# Reshaping a nanobody against ferric uptake regulation protein

The starting design is a 121-residue nanobody that sits across the helices and an adjoining loop near the N-terminus of bacterial ferric uptake regulation protein. Nothing here is measured experimentally: structures and binding effects alike are computational predictions.

Target: MRTDRWFSDVEEYVKNAGHFRIHDILLLMNQGGLSISRASVYRAIDKLLKSGKIVQVSNGKERYFEYVQEKIHYHFRCKKCGKLLEFFFENIEKAIKESSRKLKIILTDQKLVLEGYCSRCSRVRK

Starting nanobody: QVQLVESGGGLVQAGGSLRLSCAASGFTFSTALMHWYRQAPGKEREWVAAIFIGISRTHYADSVKGRFTISRDNAKNTVYLQMNSLKPEDTAVYYCNVLVLSGGRPPSNYWGQGTQVTVSS

Modelled complex:
């Protein structure tokens, strides 16, 4: 359908976007002579949400989304440059499982963000 | 580190052809949205063409439609601009461009250094 012609373009673009906001997609899809309507972008995003291919990941007032990916559970964010690293440590996973068992809770999702300074930014002091 | 390197520019007679290349690295090429722009002396940068790499969907400015073809080679991480039926008005520095979405950051535009195309009458 003509109203769905941009769905594949939007999906392909967001697969590698990491965390994204809808307004960022609107800006990107209208760069240059591209003229992808706001309605088409919102319809594509809604379709991806309803099919479970993207999820909302915001914990605050900012709404952002990510394409559903495999087991990348943990993030590090550099407070200076904003560099985002993805990592997994078996010992952290074990501690979380043990704690959930002791607390008698069931974890259905695990989001852990660590903040600090990356190797480059830790060498630069004020 | 994102790098875009254009090549293939040169001097050509009106009616001739050139093929520009943009070798890309430092980002996921297979799902990128990549563009060609051009800038003639004393004028603003003008959009020429775009390609959604993953599905090979192409778009063109009206001024080049039918004469220029944007394409890609996934094995070489390279975007091409085949320019046919060249006119003096096509004289410009041609730039390759990509928008990269990085998780947790605003999208960033990256530009190559440009390659000169000169079309003589």
């Amino acid at each position: 359908m003509r109203t769905d012609r941009w769905f594949s373009d939007v999906e392909e673009y967001v697969k590698n976007a990491g965390h994204f906001r809808i307004h960022d997609i609107l800006l990107l899809m209208n760069q240059g002579g591209l003229s992808i309507s706001r309605a088409s972008v919102y319809r594509a995003i809604d379709k991806l949400l309803k099919s479970g291919k993207i999820v909302q990941v915001s914990n605050g007032k900012e709404r952002y989304f990510e394409y559903v990916q495999e087991k990348i559970h943990y993030h590090f964010r550099c407070k200076k440059c904003g560099k985002l690293l993805e990592f997994f440590f078996e010992n952290i996973e074990k501690a979380i499982k043990e704690s959930s068992r002791k607390l008698k809770i069931i974890l259905t999702d695990q989001k852990l963000v660590l903040e600090g300074y990356c190797s480059r930014c830790s060498r630069v002091r004020k | 580190q994102v790098q875009l390197v254009e090549s293939g520019g040169g001097l050509v007679q009106a009616g001739g052809s050139l093929r520009l290349s943009c070798a890309a690295s430092g980002f996921t090429f297979s799902t990128a949205l990549m563009h060609w722009y051009r800038q003639a002396p004393g004028k603003e940068r003008e959009w020429v063409a775009a390609i959604f790499i993953g599905i090979s969907r192409t778009h063109y400015a009206d001024s080049v439609k039918g004469r220029f073809t944007i394409s890609r080679d996934n094995a070489k991480n390279t975007v091409y601009l085949q320019m046919n039926s060249l006119k003096p008005e096509d004289t410009a520095v041609y730039y390759c461009n990509v928008l990269v979405l990085s998780g947790g950051r605003p999208p960033s535009n990256y530009w190559g250094q440009g390659t000169q195309v000169t079309v003589s009458s």

Numbering runs sequentially along each chain, without an antibody scheme. Of the nanobody's binding loops, CDR2 covers target W6 and D9, CDR1 reaches from target N16 to L34, and CDR3 lies across target Y13, D24 and L28. Framework residues Y37 and W47 meet the target loop around G32.

Each mutant is compared with the reference, the best design so far.

## L101→R

Binder L101, in CDR3, rests against target Y13 and A17. Once arginine is introduced, the predicted interaction weakens, so leucine stays. The mutant cannot be placed reliably, leaving no contacts to explain the loss.

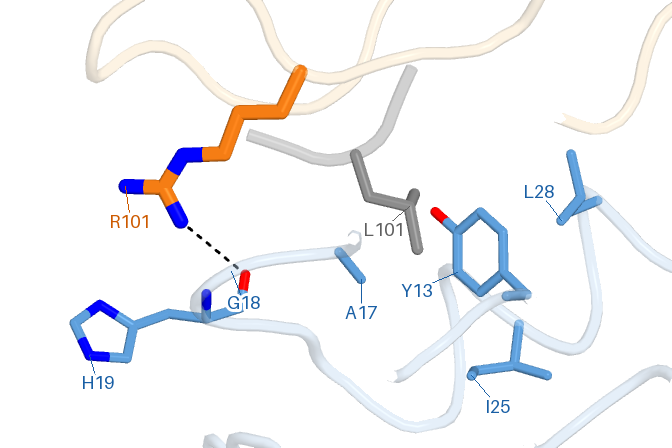
L101→R near target Y13, A17 and L28, with the old side chain gray, the new one orange and target residues blue. Throughout, dashed lines are the polar contacts of just the one model drawn; only those that persist from model to model count as bonds in the text.

## H35→E

Binder H35 lies against target Q31 and L34. All told, the glutamate mutant is predicted to bind far more weakly and is dropped. Its pose is uncertain, though burying a negative charge beside a leucine could be costly.

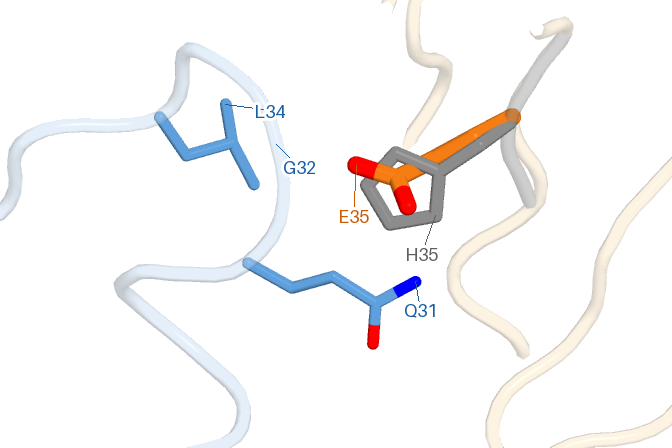
H35→E laid onto the reference pose, with target Q31, G32 and L34.

## S102→Y

Binder S102 only grazes target H19. Given tyrosine here, the mutant is expected to roughly equal the reference, which stands. The ring finds no lasting partner, so its extra surface probably goes unused.

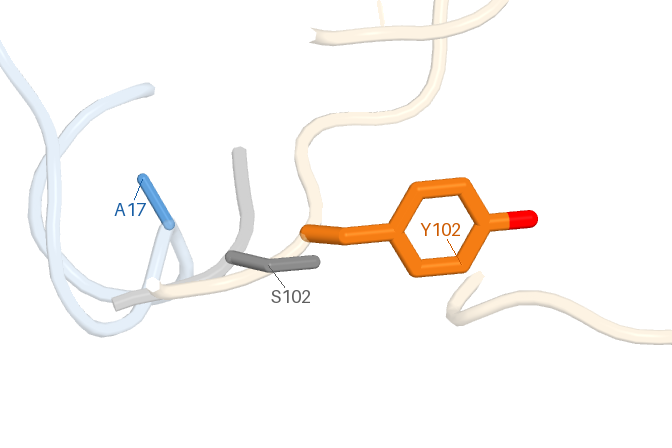
S102→Y with target A17.

## L33→M

In CDR1, binder L33 touches target L34. With methionine introduced, the modelled interaction is about as strong as before, and leucine stays. The longer chain reaches target L28 as well, but binder F52 loses touch with target W6 and L34, suggesting an even trade of hydrophobic packing.

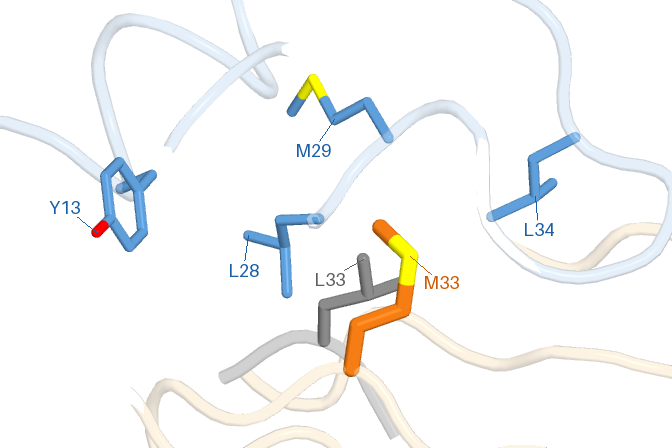
L33→M among target Y13, L28, M29 and L34.

## R57→N

Binder R57, in CDR2, lies along target D9, forms a salt bridge with it and hydrogen-bonds to the backbone of target R5. All told, the asparagine mutant is predicted to bind much the same, and arginine remains. Asparagine still nestles against D9 and hydrogen-bonds to it, which may make up for the missing charge.

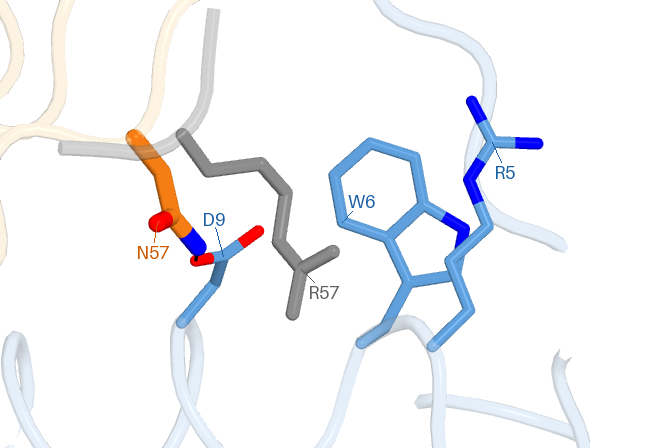
R57→N with target R5, W6 and D9.

## R105→I

Binder R105, in CDR3, has no consistent contact with the target. Given isoleucine, the mutant is expected to match the reference and is not kept. The new side chain is equally unengaged, probably why such different chemistry matters so little.

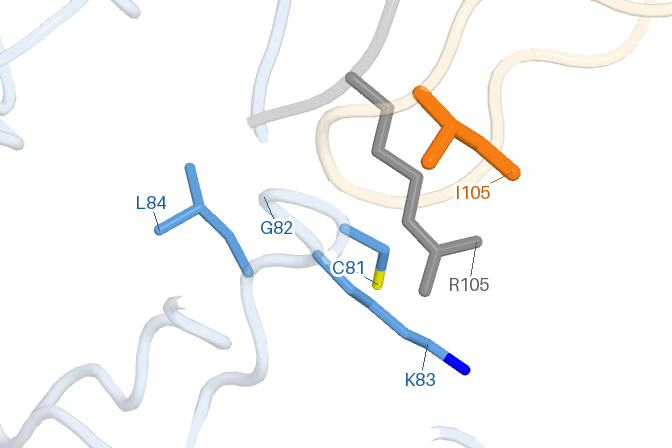
R105→I with target C81, G82, K83 and L84.

## F52→L

The ring of binder F52, in CDR2, sits among target W6, D9, M29 and L34. Once leucine is introduced, the predicted interaction strengthens, and this mutant becomes the reference.

Leucine leans on target D9 and E12. Binder I55 gains contact with E12 and binder T31 settles against target N16, although binder L99 loses its backbone hydrogen bond to target Y13. The smaller side chain may let CDR2 fit the helix more closely.

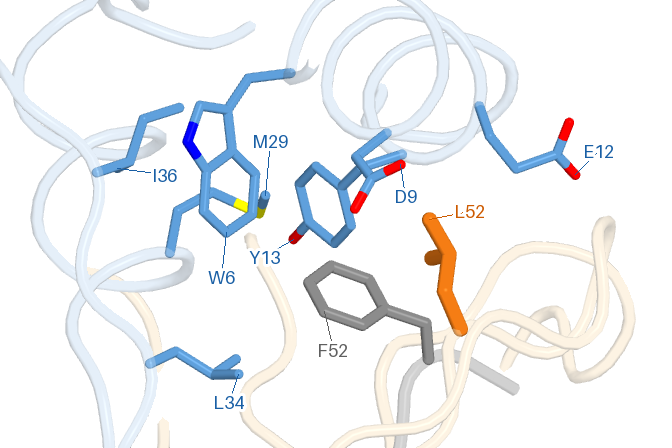
F52→L among target W6, D9, E12, M29 and L34.

## G103→S

Binder G103 just brushes target H19 and L84. Overall, the serine mutant binds about the same in the prediction, so glycine stays. Serine touches target G18, and both it and binder G104 hydrogen-bond to the H19 backbone. Binder P107 leaves target D24, however, perhaps cancelling the gain.

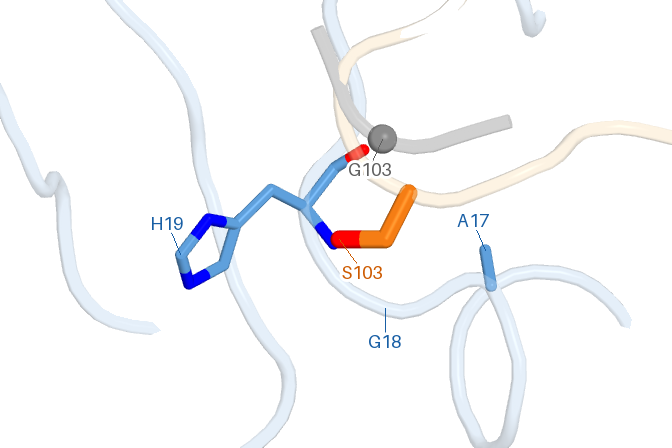
G103→S with target A17, G18 and H19.

## P107→L

Binder P107 rests on target D24 and L27. Given leucine, the mutant is expected to be about level with the reference, which keeps its proline. Leucine contacts target L27 and L28, apparently moving the packing along the helix without improving it.

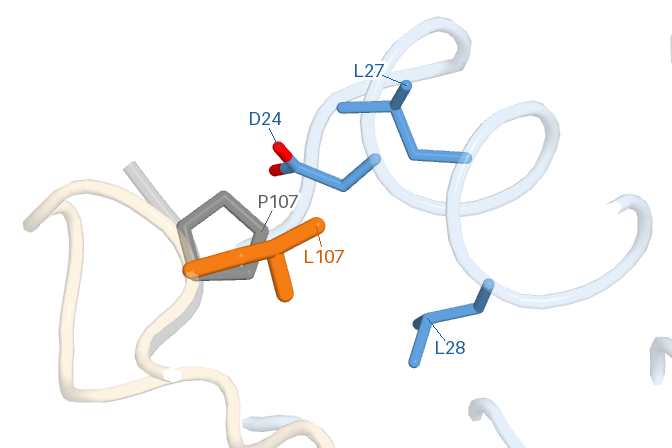
P107→L with target D24, L27 and L28.

## L101→R alongside L52

In the current reference, binder L101 touches target Y13 and D24. Once arginine goes in, the predicted interaction weakens sharply, and the replacement is discarded.

Arginine forms a salt bridge with D24 but gives up Y13, while binder T28 loses target N16. Since arginine fares poorly in both backgrounds, hydrophobic packing here seems worth more than a charge pair, whose partners must shed water to meet.

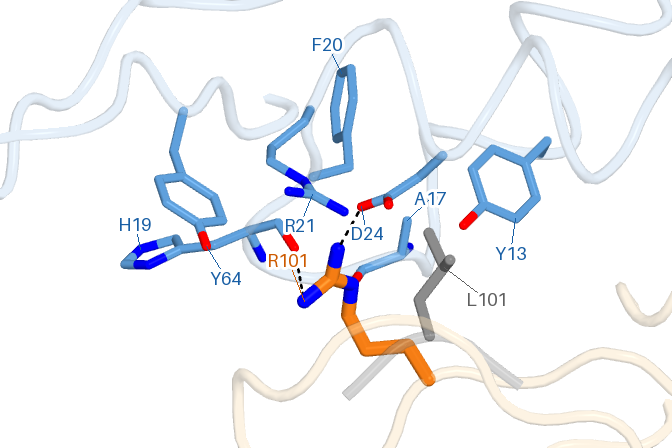
L101→R near target Y13, H19, R21 and D24.

## S56→D

Binder S56, in CDR2, has no regular partner on the target. All told, the aspartate mutant shows little change in computed binding, and serine stays. Aspartate finds no partner either, so its charge probably faces solvent in this pose.

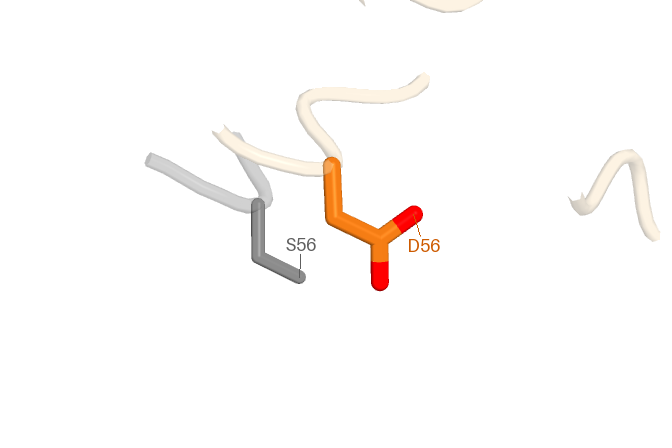
S56→D, with no target residue close enough to draw.

## R57→S

Binder R57 still lies against target D9 and forms a salt bridge with it. Given serine, the mutant is expected to fall short of the reference, so arginine is retained.

Serine hydrogen-bonds to D9 without packing against it, and binder T28 and P107 lose target N16 and D24 respectively. Asparagine keeps the D9 packing and is tolerated, so reach may matter more than charge, though that comparison comes from the F52 background.

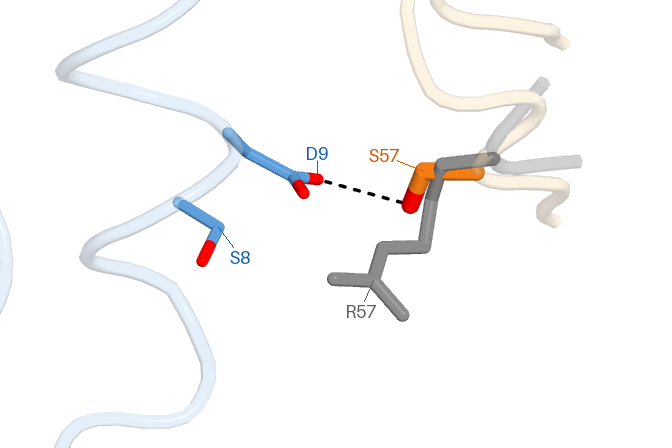
R57→S with target S8 and D9.

## I53→P

Binder I53, in CDR2, makes no sustained contact with the target. Once proline is introduced, the predicted interaction strengthens greatly, making this the new reference.

The pose shifts. Proline sits against target Y13 and N16, and the backbones of binder G54 and I55 hydrogen-bond to target E12. Binder Y37 trades its hydrogen bond to target Q31 for packing against G32. Proline's ring restricts the backbone, and may hold the loop in a turn that points its NH groups toward the E12 carboxylate.

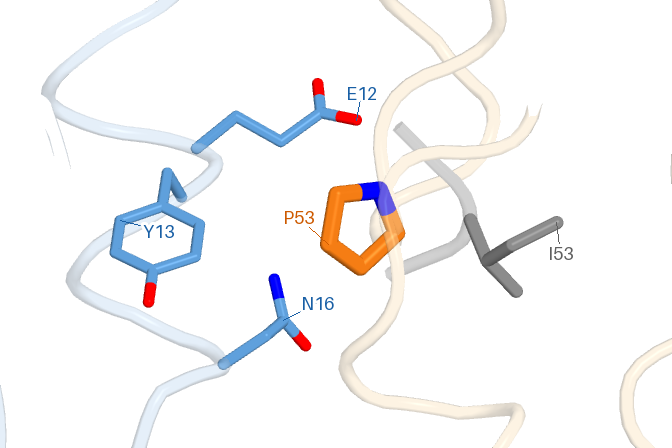
I53→P with the old binder laid onto the new pose, beside target E12, Y13 and N16.

## A50→F

Binder A50 presents its methyl group to target L34. All told, the phenylalanine mutant is predicted to bind far more weakly, and alanine stays. The ring also touches L34, but binder L33 and H35 lose their hold on that residue, and binder Y37 no longer rests on target G32. The added bulk probably wedges the target loop away.

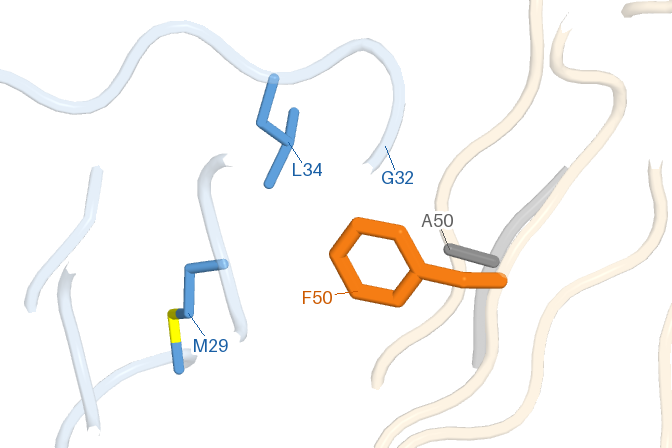
A50→F with target M29, G32 and L34.

## G54→R

Binder G54 hydrogen-bonds to target E12 through its backbone. Given arginine, the mutant is expected to fall far short of the reference and is set aside. Arginine hydrogen-bonds to target S8 instead, while binder L52 loses target E12 and binder P53 loses target N16. The turn may need glycine's small size or unusual backbone angles.

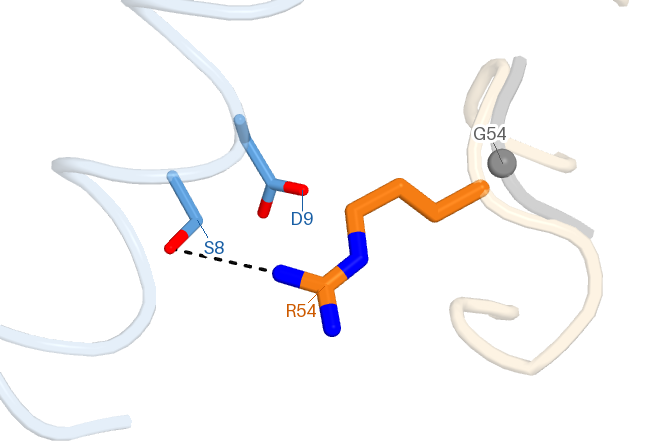
G54→R with the old binder laid onto the new pose, beside target S8 and D9.

## The design with F52→L and I53→P

The best design carries F52→L and I53→P. It is predicted to bind far better than the start, with a confidently modelled interface.

Final nanobody: QVQLVESGGGLVQAGGSLRLSCAASGFTFSTALMHWYRQAPGKEREWVAAILPGISRTHYADSVKGRFTISRDNAKNTVYLQMNSLKPEDTAVYYCNVLVLSGGRPPSNYWGQGTQVTVSS

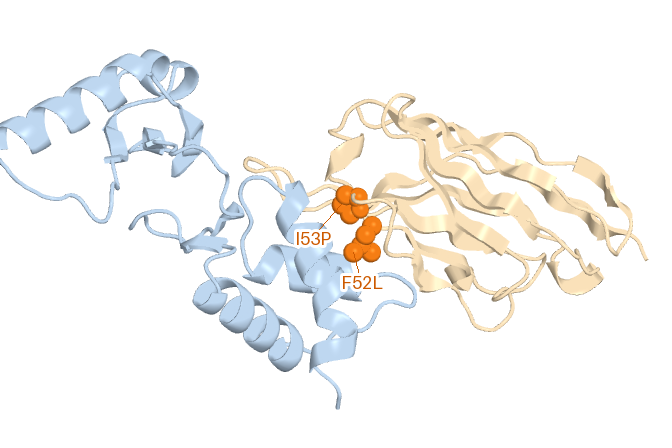
The final complex, target pale blue and binder pale orange, with the replaced side chains L52 and P53 as orange spheres.

## What this target wants

The predictions favor a CDR2 shaped to the helix bearing target D9, E12, Y13 and N16. That means leucine over phenylalanine at binder position 52, proline at 53 and glycine at 54, with the backbone from 54 through 57 hydrogen-bonding to target E12. At 57, they favor a polar side chain long enough to lie against target D9, as arginine does.

Around the target loop, the modelled interface uses binder L33, H35 and a small A50 to cradle target L34, with the binder's aromatic Y37 and W47 against the loop's glycines. In CDR3, the hydrophobic L99, L101 and P107 cover target L27 and L28.

The predictions disfavor glutamate at binder position 35, a bulky ring at 50, arginine at 54 or 101, and serine at 57. The replacements at 102, 103 and 105 bring no clear gain, and a new hydrogen bond or salt bridge appears to offer little when it costs existing packing.